Fitting a minibinder to an acidic and aromatic site on a GNAT acetyltransferase

A surface that mixes carboxylates with aromatic rings poses an awkward problem: a binder must cover the rings without stranding charged groups away from water or a partner. Such a site lies on a GNAT family N-acetyltransferase from Halorubellus, the target of this 63-residue minibinder. All structures and binding changes here come from calculation rather than experiment.

Target sequence: MPGATFLEGDDVELCTIETEDAEFITEAINDPAVRVPLGVAEPRNRTHHEEWIEEEVAGGDDRFDLLVVADGEPLGVLGTPWLDERHGHAYLSAWLAADAHGQGYGADATSTFVDYLFDERRMESLRAHAYDMNEKSNALLSSVGFEHVGTVPKAAFVDGEQQAQHVYAVTKDQWRAQR

Starting binder: MLEEIKEILREMVKEDPAFKEEFKEILRKNGYAIQVGSMTEEELIDFLAQLIKRKIIYYLKKQ

Folding the sequences together gives this model.
């Protein structure tokens, strides 16, 4: 069962991540369709994800991670692996399980979370990244209104080759002008 | 705690700039490779300090 609903989008809910979600996260992220575009090359088991939830996700005001849910079913994870309230900056990270792709859930979840970050967490700008090969994430970020601001060449070894990394950003003013 | 950790990390980089690459590697090994690629030095120090703080808090809670 997903945790408590924290934010509501059009078709998704963003819920608290509970330790029991490690089972879903482990199954979903080890799927090559999910892990390869994320650059995850090492197997990660349930214990690893339980520790990640307890160590990184639980509590605190310096990052927020939420479970993406539709119709009571977990679909993915999004959050801010780094957030700096003093300067109003944050990185946005997100992934969906393979069977949740292509249905608008990513755009709904991202827009809902970005609204929250600008309205309640007083962020001024957000960044998100995607490896060049990750066509879905690059398309998603552009479609929801992030601006492509740069490319880091040879950023990582992913899927058998060096991949460039695209850098996207959106300011609060840009975001609100698009709404 | 966060500001004290950040100050220590700043002093380390000031004394030996090679620590900047070591800090990036620590973040990569902890699953944040995608984020470090575009970070400024100040952002890198802040991110690593936050990670260290969370690990310390987690260790103390396991008592």
């Amino acid at each position: 069962m997903p945790g408590a609903t924290f934010l509501e989008g059009d078709d998704v809910e963003l819920c608290t991540i509970e330790t029991e979600d490690a089972e879903f996260i482990t199954e979903a992220i080890n799927d090559p369709a999910v892990r390869v575009p994320l650059g995850v090359a090492e197997p990660r088991n349930r214990t690893h994800h339980e520790e990640w939830i307890e160590e990184e996700v639980a509590g605190g005001d310096d990052r927020f991670d939420l479970l993406v849910v539709a119709d009571g079913e977990p679909l993915g994870v999004l959050g801010t692996p780094w957030l700096d309230e003093r300067h109003g900056h944050a990185y946005l990270s997100a992934w969906l399980a393979a069977d949740a792709h292509g249905q608008g859930y990513g755009a709904d979840a991202t827009s809902t979370f970005v609204d929250y970050l600008f309205d309640e967490r007083r962020m001024e700008s957000l960044r998100a990244h995607a490896y060049d090969m990750n066509e879905k994430s690059n398309a998603l970020l552009s479609s929801v209104g992030f601006e492509h601001v740069g490319t880091v060449p040879k950023a990582a070894f992913v899927d058998g080759e060096q991949q460039a990394q695209h850098v996207y950003a959106v300011t609060k003013d840009q975001w609100r002008a698009q709404r | 705690m966060l500001e004290e950790i950040k100050e220590i990390l700043r002093e380390m980089v000031k004394e030996d700039p090679a620590f900047k690459e070591e800090f990036k590697e620590i973040l990569r090994k902890n699953g944040y490779a995608i984020q470090v690629g575009s970070m400024t030095e100040e952002e890198l120090i802040d991110f690593l300090a936050q990670l260290i703080k969370r690990k310390i808090i987690y260790y103390l809670k396991k008592q």

The binder's third helix lies against target strands bearing Y91, H129 and Y131. Its fourth runs past the target's W82 toward the acidic E54, E55, E56 and D62. Each design is compared with the reference, the best binder so far, initially the starting one. Mutations always refer to the binder.

The first design combines Q35→E and G37→N, and predicted binding is improved. In the third helix, E35 still rests against the target's P81 and Y91, though a backbone hydrogen bond to Y91 disappears. Glycine 37 only grazed the target, whereas asparagine hydrogen-bonds to target Q165 and the backbone of A155. That added reach plausibly explains the gain, although neither mutation is tested alone. Both enter the reference.

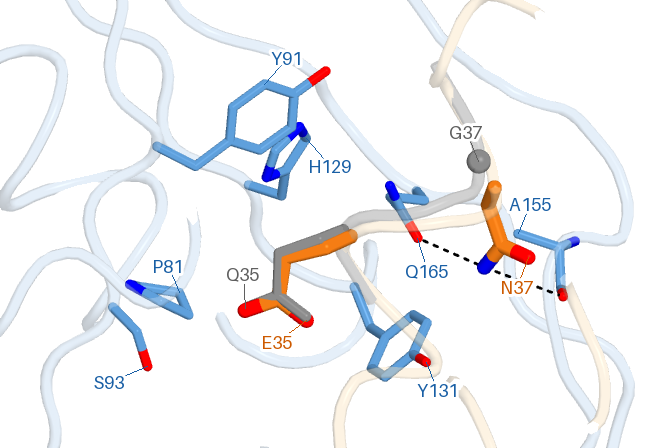
Q35→E and G37→N near target Y91, A155 and Q165, with old side chains gray, new ones orange and target residues blue. Throughout, dashed lines are the polar contacts of just the one model drawn; the text follows the consensus of the predictions, so the two can differ.

Pairing I34→H with R54→Y ranks far lower. The calculation cannot place this binder reliably, so only the old contacts offer clues. I34 lay against the target's H129 and Y131, while R54, in the fourth helix, formed salt bridges with target E56 and D62. A neutral tyrosine cannot replace that charge pairing, a likely cost. The reference stands.

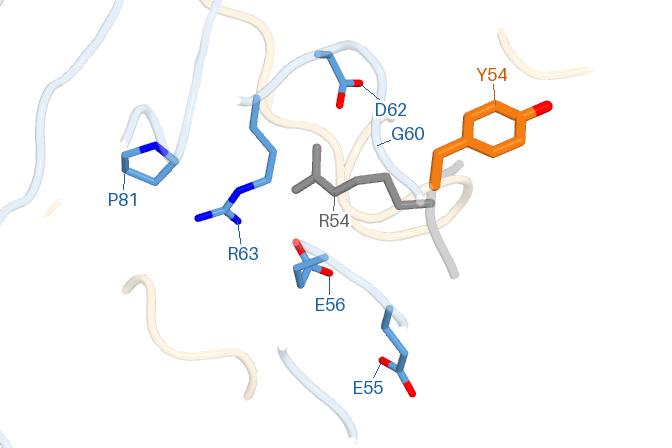
R54→Y near target E56, D62 and R63, with the variant laid onto the earlier design's pose.

E35→V with D46→F is expected to hurt badly, and again no dependable complex emerges. Valine is shorter than the glutamate that reached target P81 and Y91, and its branched shape suits helices less well. Phenylalanine cannot reproduce the hydrogen bond from D46 to target W82. Either could be responsible, and neither is kept.

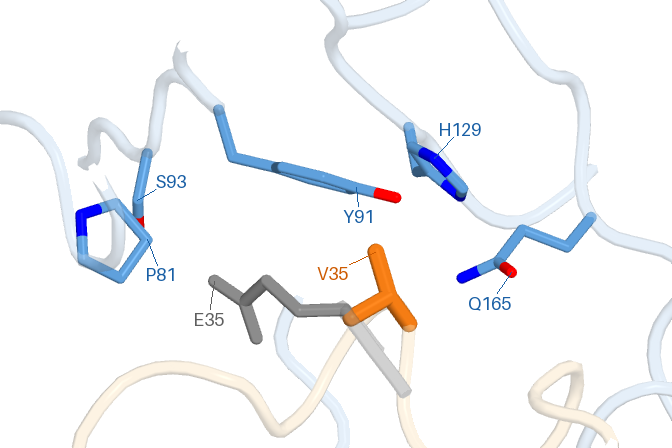
E35→V beside target P81 and Y91.

The calculation favors T40→P with L51→F. Position 40, in the loop between the third and fourth helices, has no lasting target contact before or after, though proline might stiffen that turn. L51 only brushed target E56, while the larger phenylalanine settles against it. Even an acidic residue has methylene groups that a ring can cover. Both mutations are carried forward.

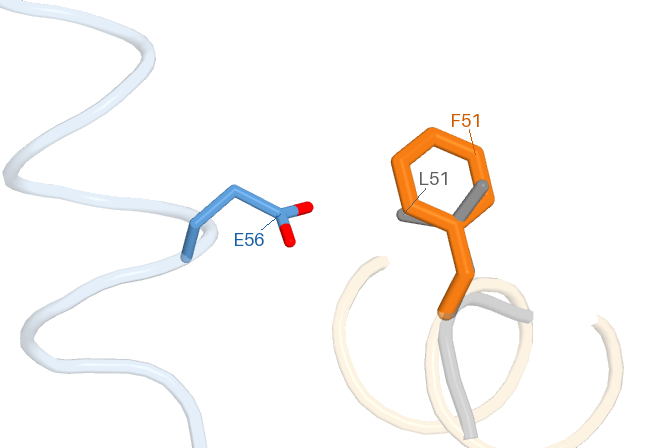
L51→F beside target E56.

A design carrying A33→W, Q50→N, I57→L and Y58→R ranks much lower and has no trustworthy pose. Binder positions 33 and 57 had only glancing contacts. Q50, however, hydrogen-bonded to the backbone of target L83, which the shorter asparagine may not reach. Y58 lay along target E54 and E55, hydrogen-bonding to E54. Arginine looks attractive near those acids, but this combination cannot reveal its individual effect. All four are discarded.

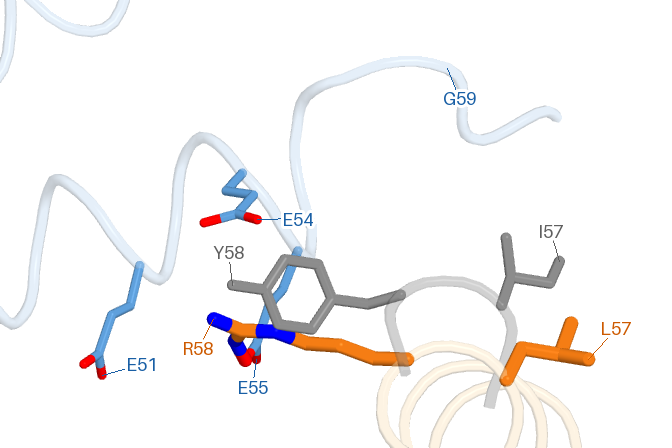
Y58→R and I57→L near target E54, E55 and G59.

Together, E43→D, D46→A and K61→F are predicted to be very harmful. Both 43 and 46 still touch target W82, but the shortened acid loses its salt bridge to target R127, and alanine gives up the hydrogen bond to W82. Position 61 has little contact either way. New hydrogen bonds from the third helix apparently fail to compensate, so the reference is unchanged.

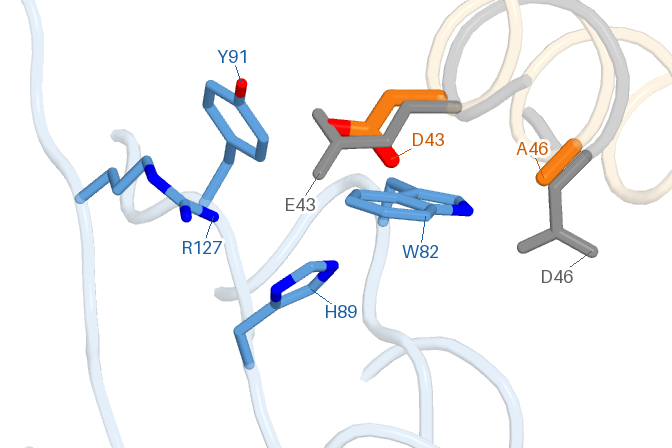
E43→D and D46→A near target W82 and R127.

With F47→W, I57→L and Y58→N, predicted binding is reduced. Tryptophan keeps the contacts with target P81 and W82, adding Y91 and a hydrogen bond to the P81 backbone, but binder E35 loses touch with P81. L57 makes no lasting contact. N58 bonds to the backbone of target E55 while abandoning E54. Crowding by tryptophan or loss of the tyrosine may outweigh the new contacts. The design is dropped.

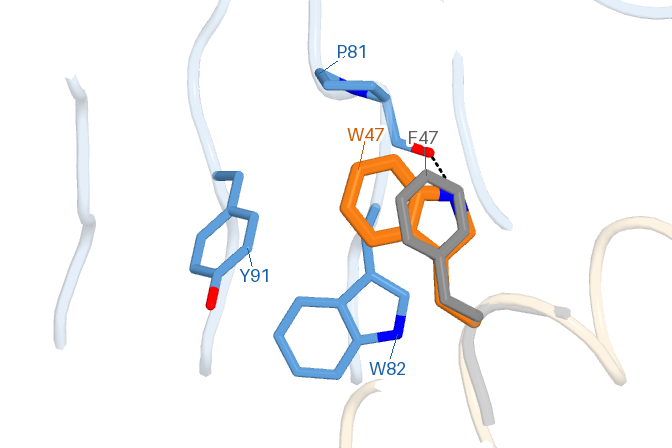
F47→W among target P81, W82 and Y91.

Y32→D, N37→Y, M39→R and R54→G are strongly disfavored as a set, leaving the binder's position uncertain. Y32, in the loop before the third helix, had hydrogen-bonded to target E56 and R63. N37 had bonded to target Q165, M39 had covered target Y91, and R54 had supplied salt bridges. Trading R54 for glycine while adding an acid near target E56 probably suits this patch poorly. None is retained.

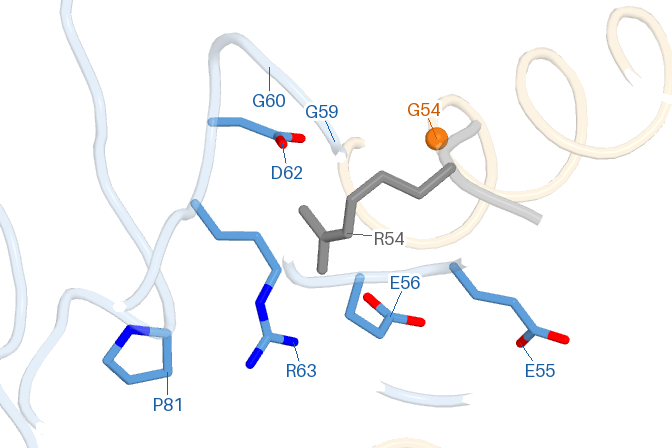
R54→G near target E56, D62 and R63.

F47→M plus F51→E ranks lower. Methionine preserves the contacts with target P81 and W82, but E51 puts a negative charge beside target E56, which also loses its hydrogen bond from binder Y32. Repulsion is the simplest reading, though losing the ring at 47 may contribute. The reference keeps both phenylalanines.

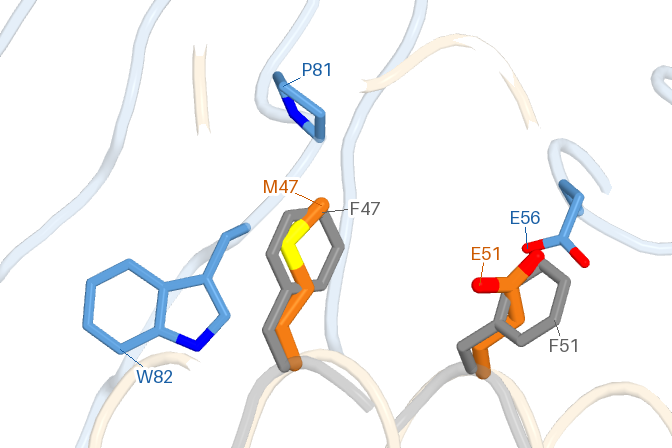
F47→M and F51→E near target E56, P81 and W82.

I34→Q, V36→A and K53→R are together expected to help. Q34 retains contact with target H129, Y131 and Q165 but leaves A130. Position 36 stays off the interface, and R53 pairs with target D62, where lysine had paired with both D61 and D62. These contacts do not explain the improvement. This design becomes the reference.

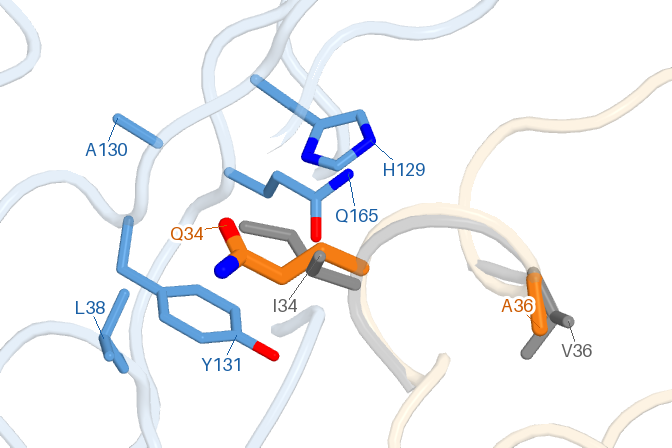
I34→Q and V36→A near target H129, Y131 and Q165.

Predicted binding falls sharply with E43→D, D46→E, F47→M and K55→R. This time D43 keeps the salt bridge to target R127, and R55 preserves the one to target E55. However, E46 loses the hydrogen bond to target W82, and M47 loses target P81. Binder N37 also exchanges its bonds to target A155 and Q165 for one to Y131. Changes around W82 may therefore disturb the fit farther away. The set is rejected.

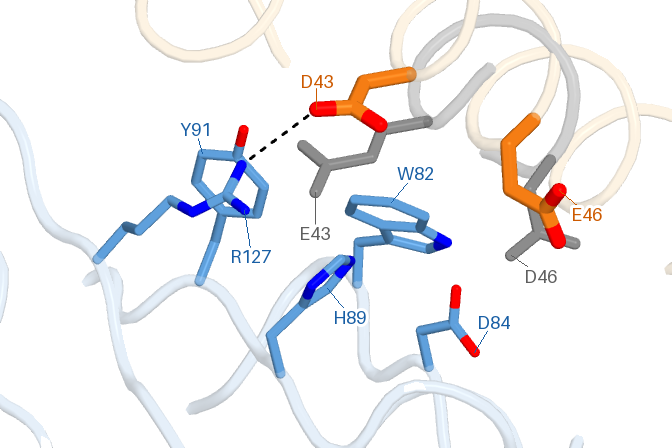
E43→D and D46→E near target W82, D84 and R127.

The combination F23→I, Q34→H, Q50→R and Y59→K ranks higher. Binder positions 23 and 59 make no persistent target contact. H34 keeps the glutamine's partners and adds target L38. R50 retains the hydrogen bond to the backbone of target L83, gains a salt bridge and backbone hydrogen bond with D62, and leans against W82. Its long, positive side chain seems well suited to this junction of ring and acid. All four join the reference. Histidine's acceptability at 34 also points toward R54→Y as the problem in their earlier pairing.

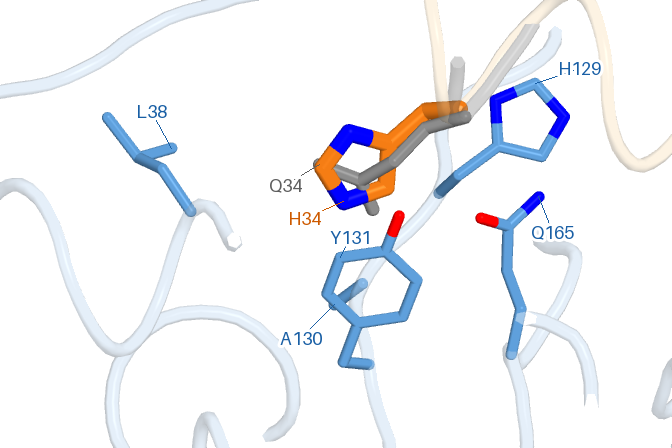
Q34→H among target L38, H129, Y131 and Q165.

E35→D with R54→K is predicted to be highly harmful, although both preserve charge. The shorter D35 only skims target P81 and Y91. K54 keeps the salt bridges to target E56 and D62 but no longer lies against R63. Side-chain length and shape thus seem to matter beyond charge. The reference stays.

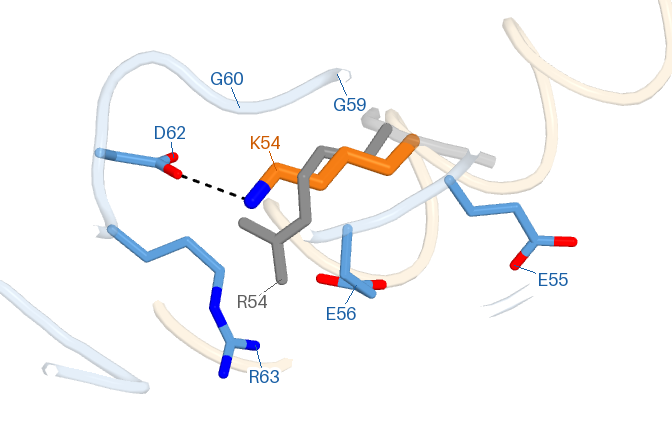
R54→K near target E56, D62 and R63.

Y32→F and N37→V together rank far lower. Phenylalanine still touches target P81, but without a hydroxyl it loses the hydrogen bonds to E56 and R63. Valine nestles against target V152, A155 and Q165, yet cannot make asparagine's bonds to Y131 and Q165. Nonpolar contact appears a poor substitute, and the pair is set aside.

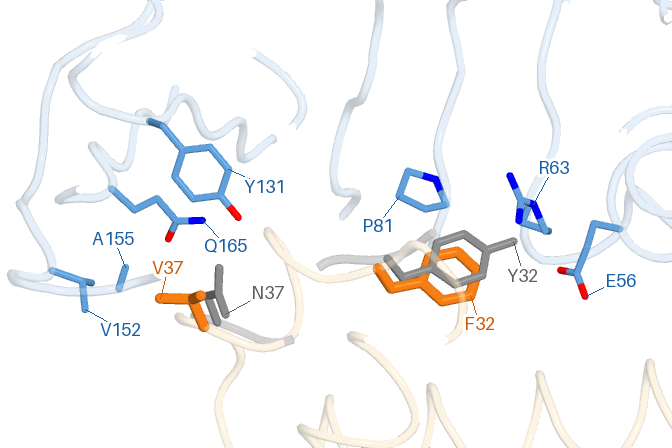
N37→V and Y32→F near target E56, R63, Y131 and Q165.

The calculation disfavors H34→M, E35→Q, N37→D and S38→V. Positions 34 and 35 keep their neighbors, but the backbone bond from 34 to target Q165 disappears. D37 loses the hydrogen bonds to target Y131 and Q165, and V38 loses serine's bond to target H129. Dismantling this polar network probably explains the decline. The reference is retained.

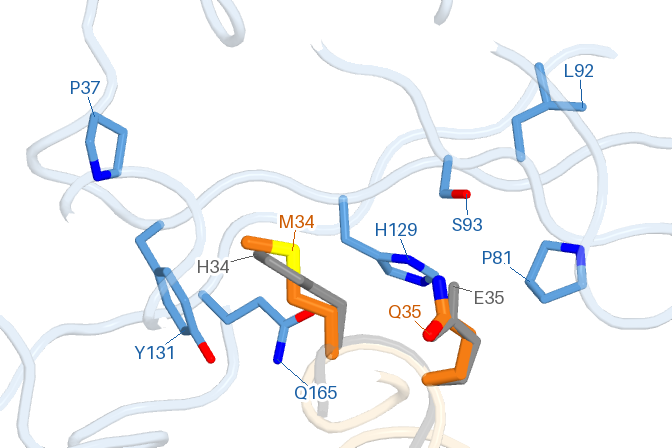
H34→M and E35→Q near target P81, H129, Y131 and Q165.

E43→D with R50→Q is expected to hurt. D43 loses target Y91 and R127 and sits close to the like-charged D84. Q50 still bonds to the backbone of target L83, but forfeits the W82 contact and the salt bridge and backbone bond to D62. Either change could account for the drop, and neither is adopted.

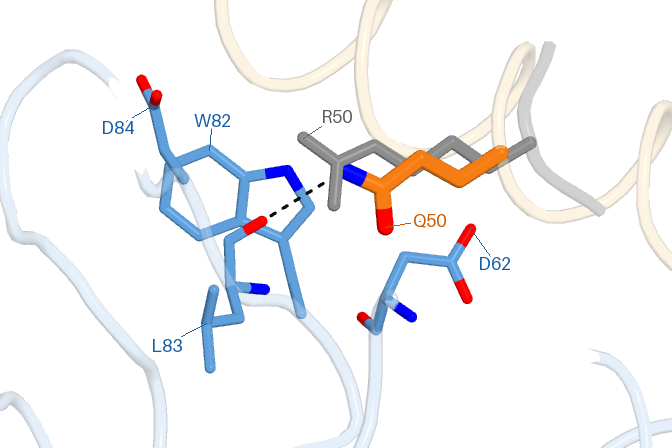
R50→Q near target D62, W82 and L83.

The best design overall is therefore the reference that introduced R50. It ranks far above the starting binder, and its interface is predicted with confidence.

Final binder: MLEEIKEILREMVKEDPAFKEEIKEILRKNGYAHEANSMPEEELIDFLARFIRRKIIYKLKKQ

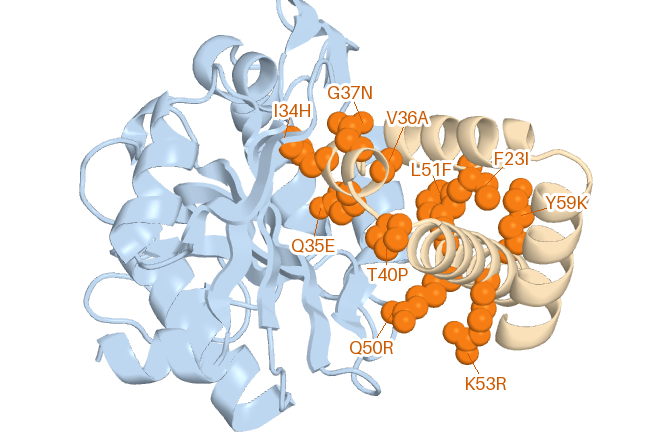
The final complex, with the target pale blue, the binder pale orange and side chains that differ from the start as orange spheres.

Because mutations came in groups, individual preferences remain inferences. Against the target's strands, the predictions favor hydrogen-bonding side chains at binder N37 and S38, with glutamate's reach at 35. Position 34 is more tolerant, accepting isoleucine, glutamine or histidine. Around target W82, they favor binder M39 and F47 for nonpolar cover, D46 for its hydrogen bond, and E43 for reaching target Y91 and R127.

At the target's acidic patch, the predictions favor arginine at binder 50 and 54, a positive charge at 55, phenylalanine at 51, and tyrosines at 32 and 58 that supply both a ring and a hydroxyl. They argue against placing an acid beside target E56, shortening E35 or E43, replacing R54 even with lysine, and exchanging hydrogen-bonding groups for purely nonpolar ones.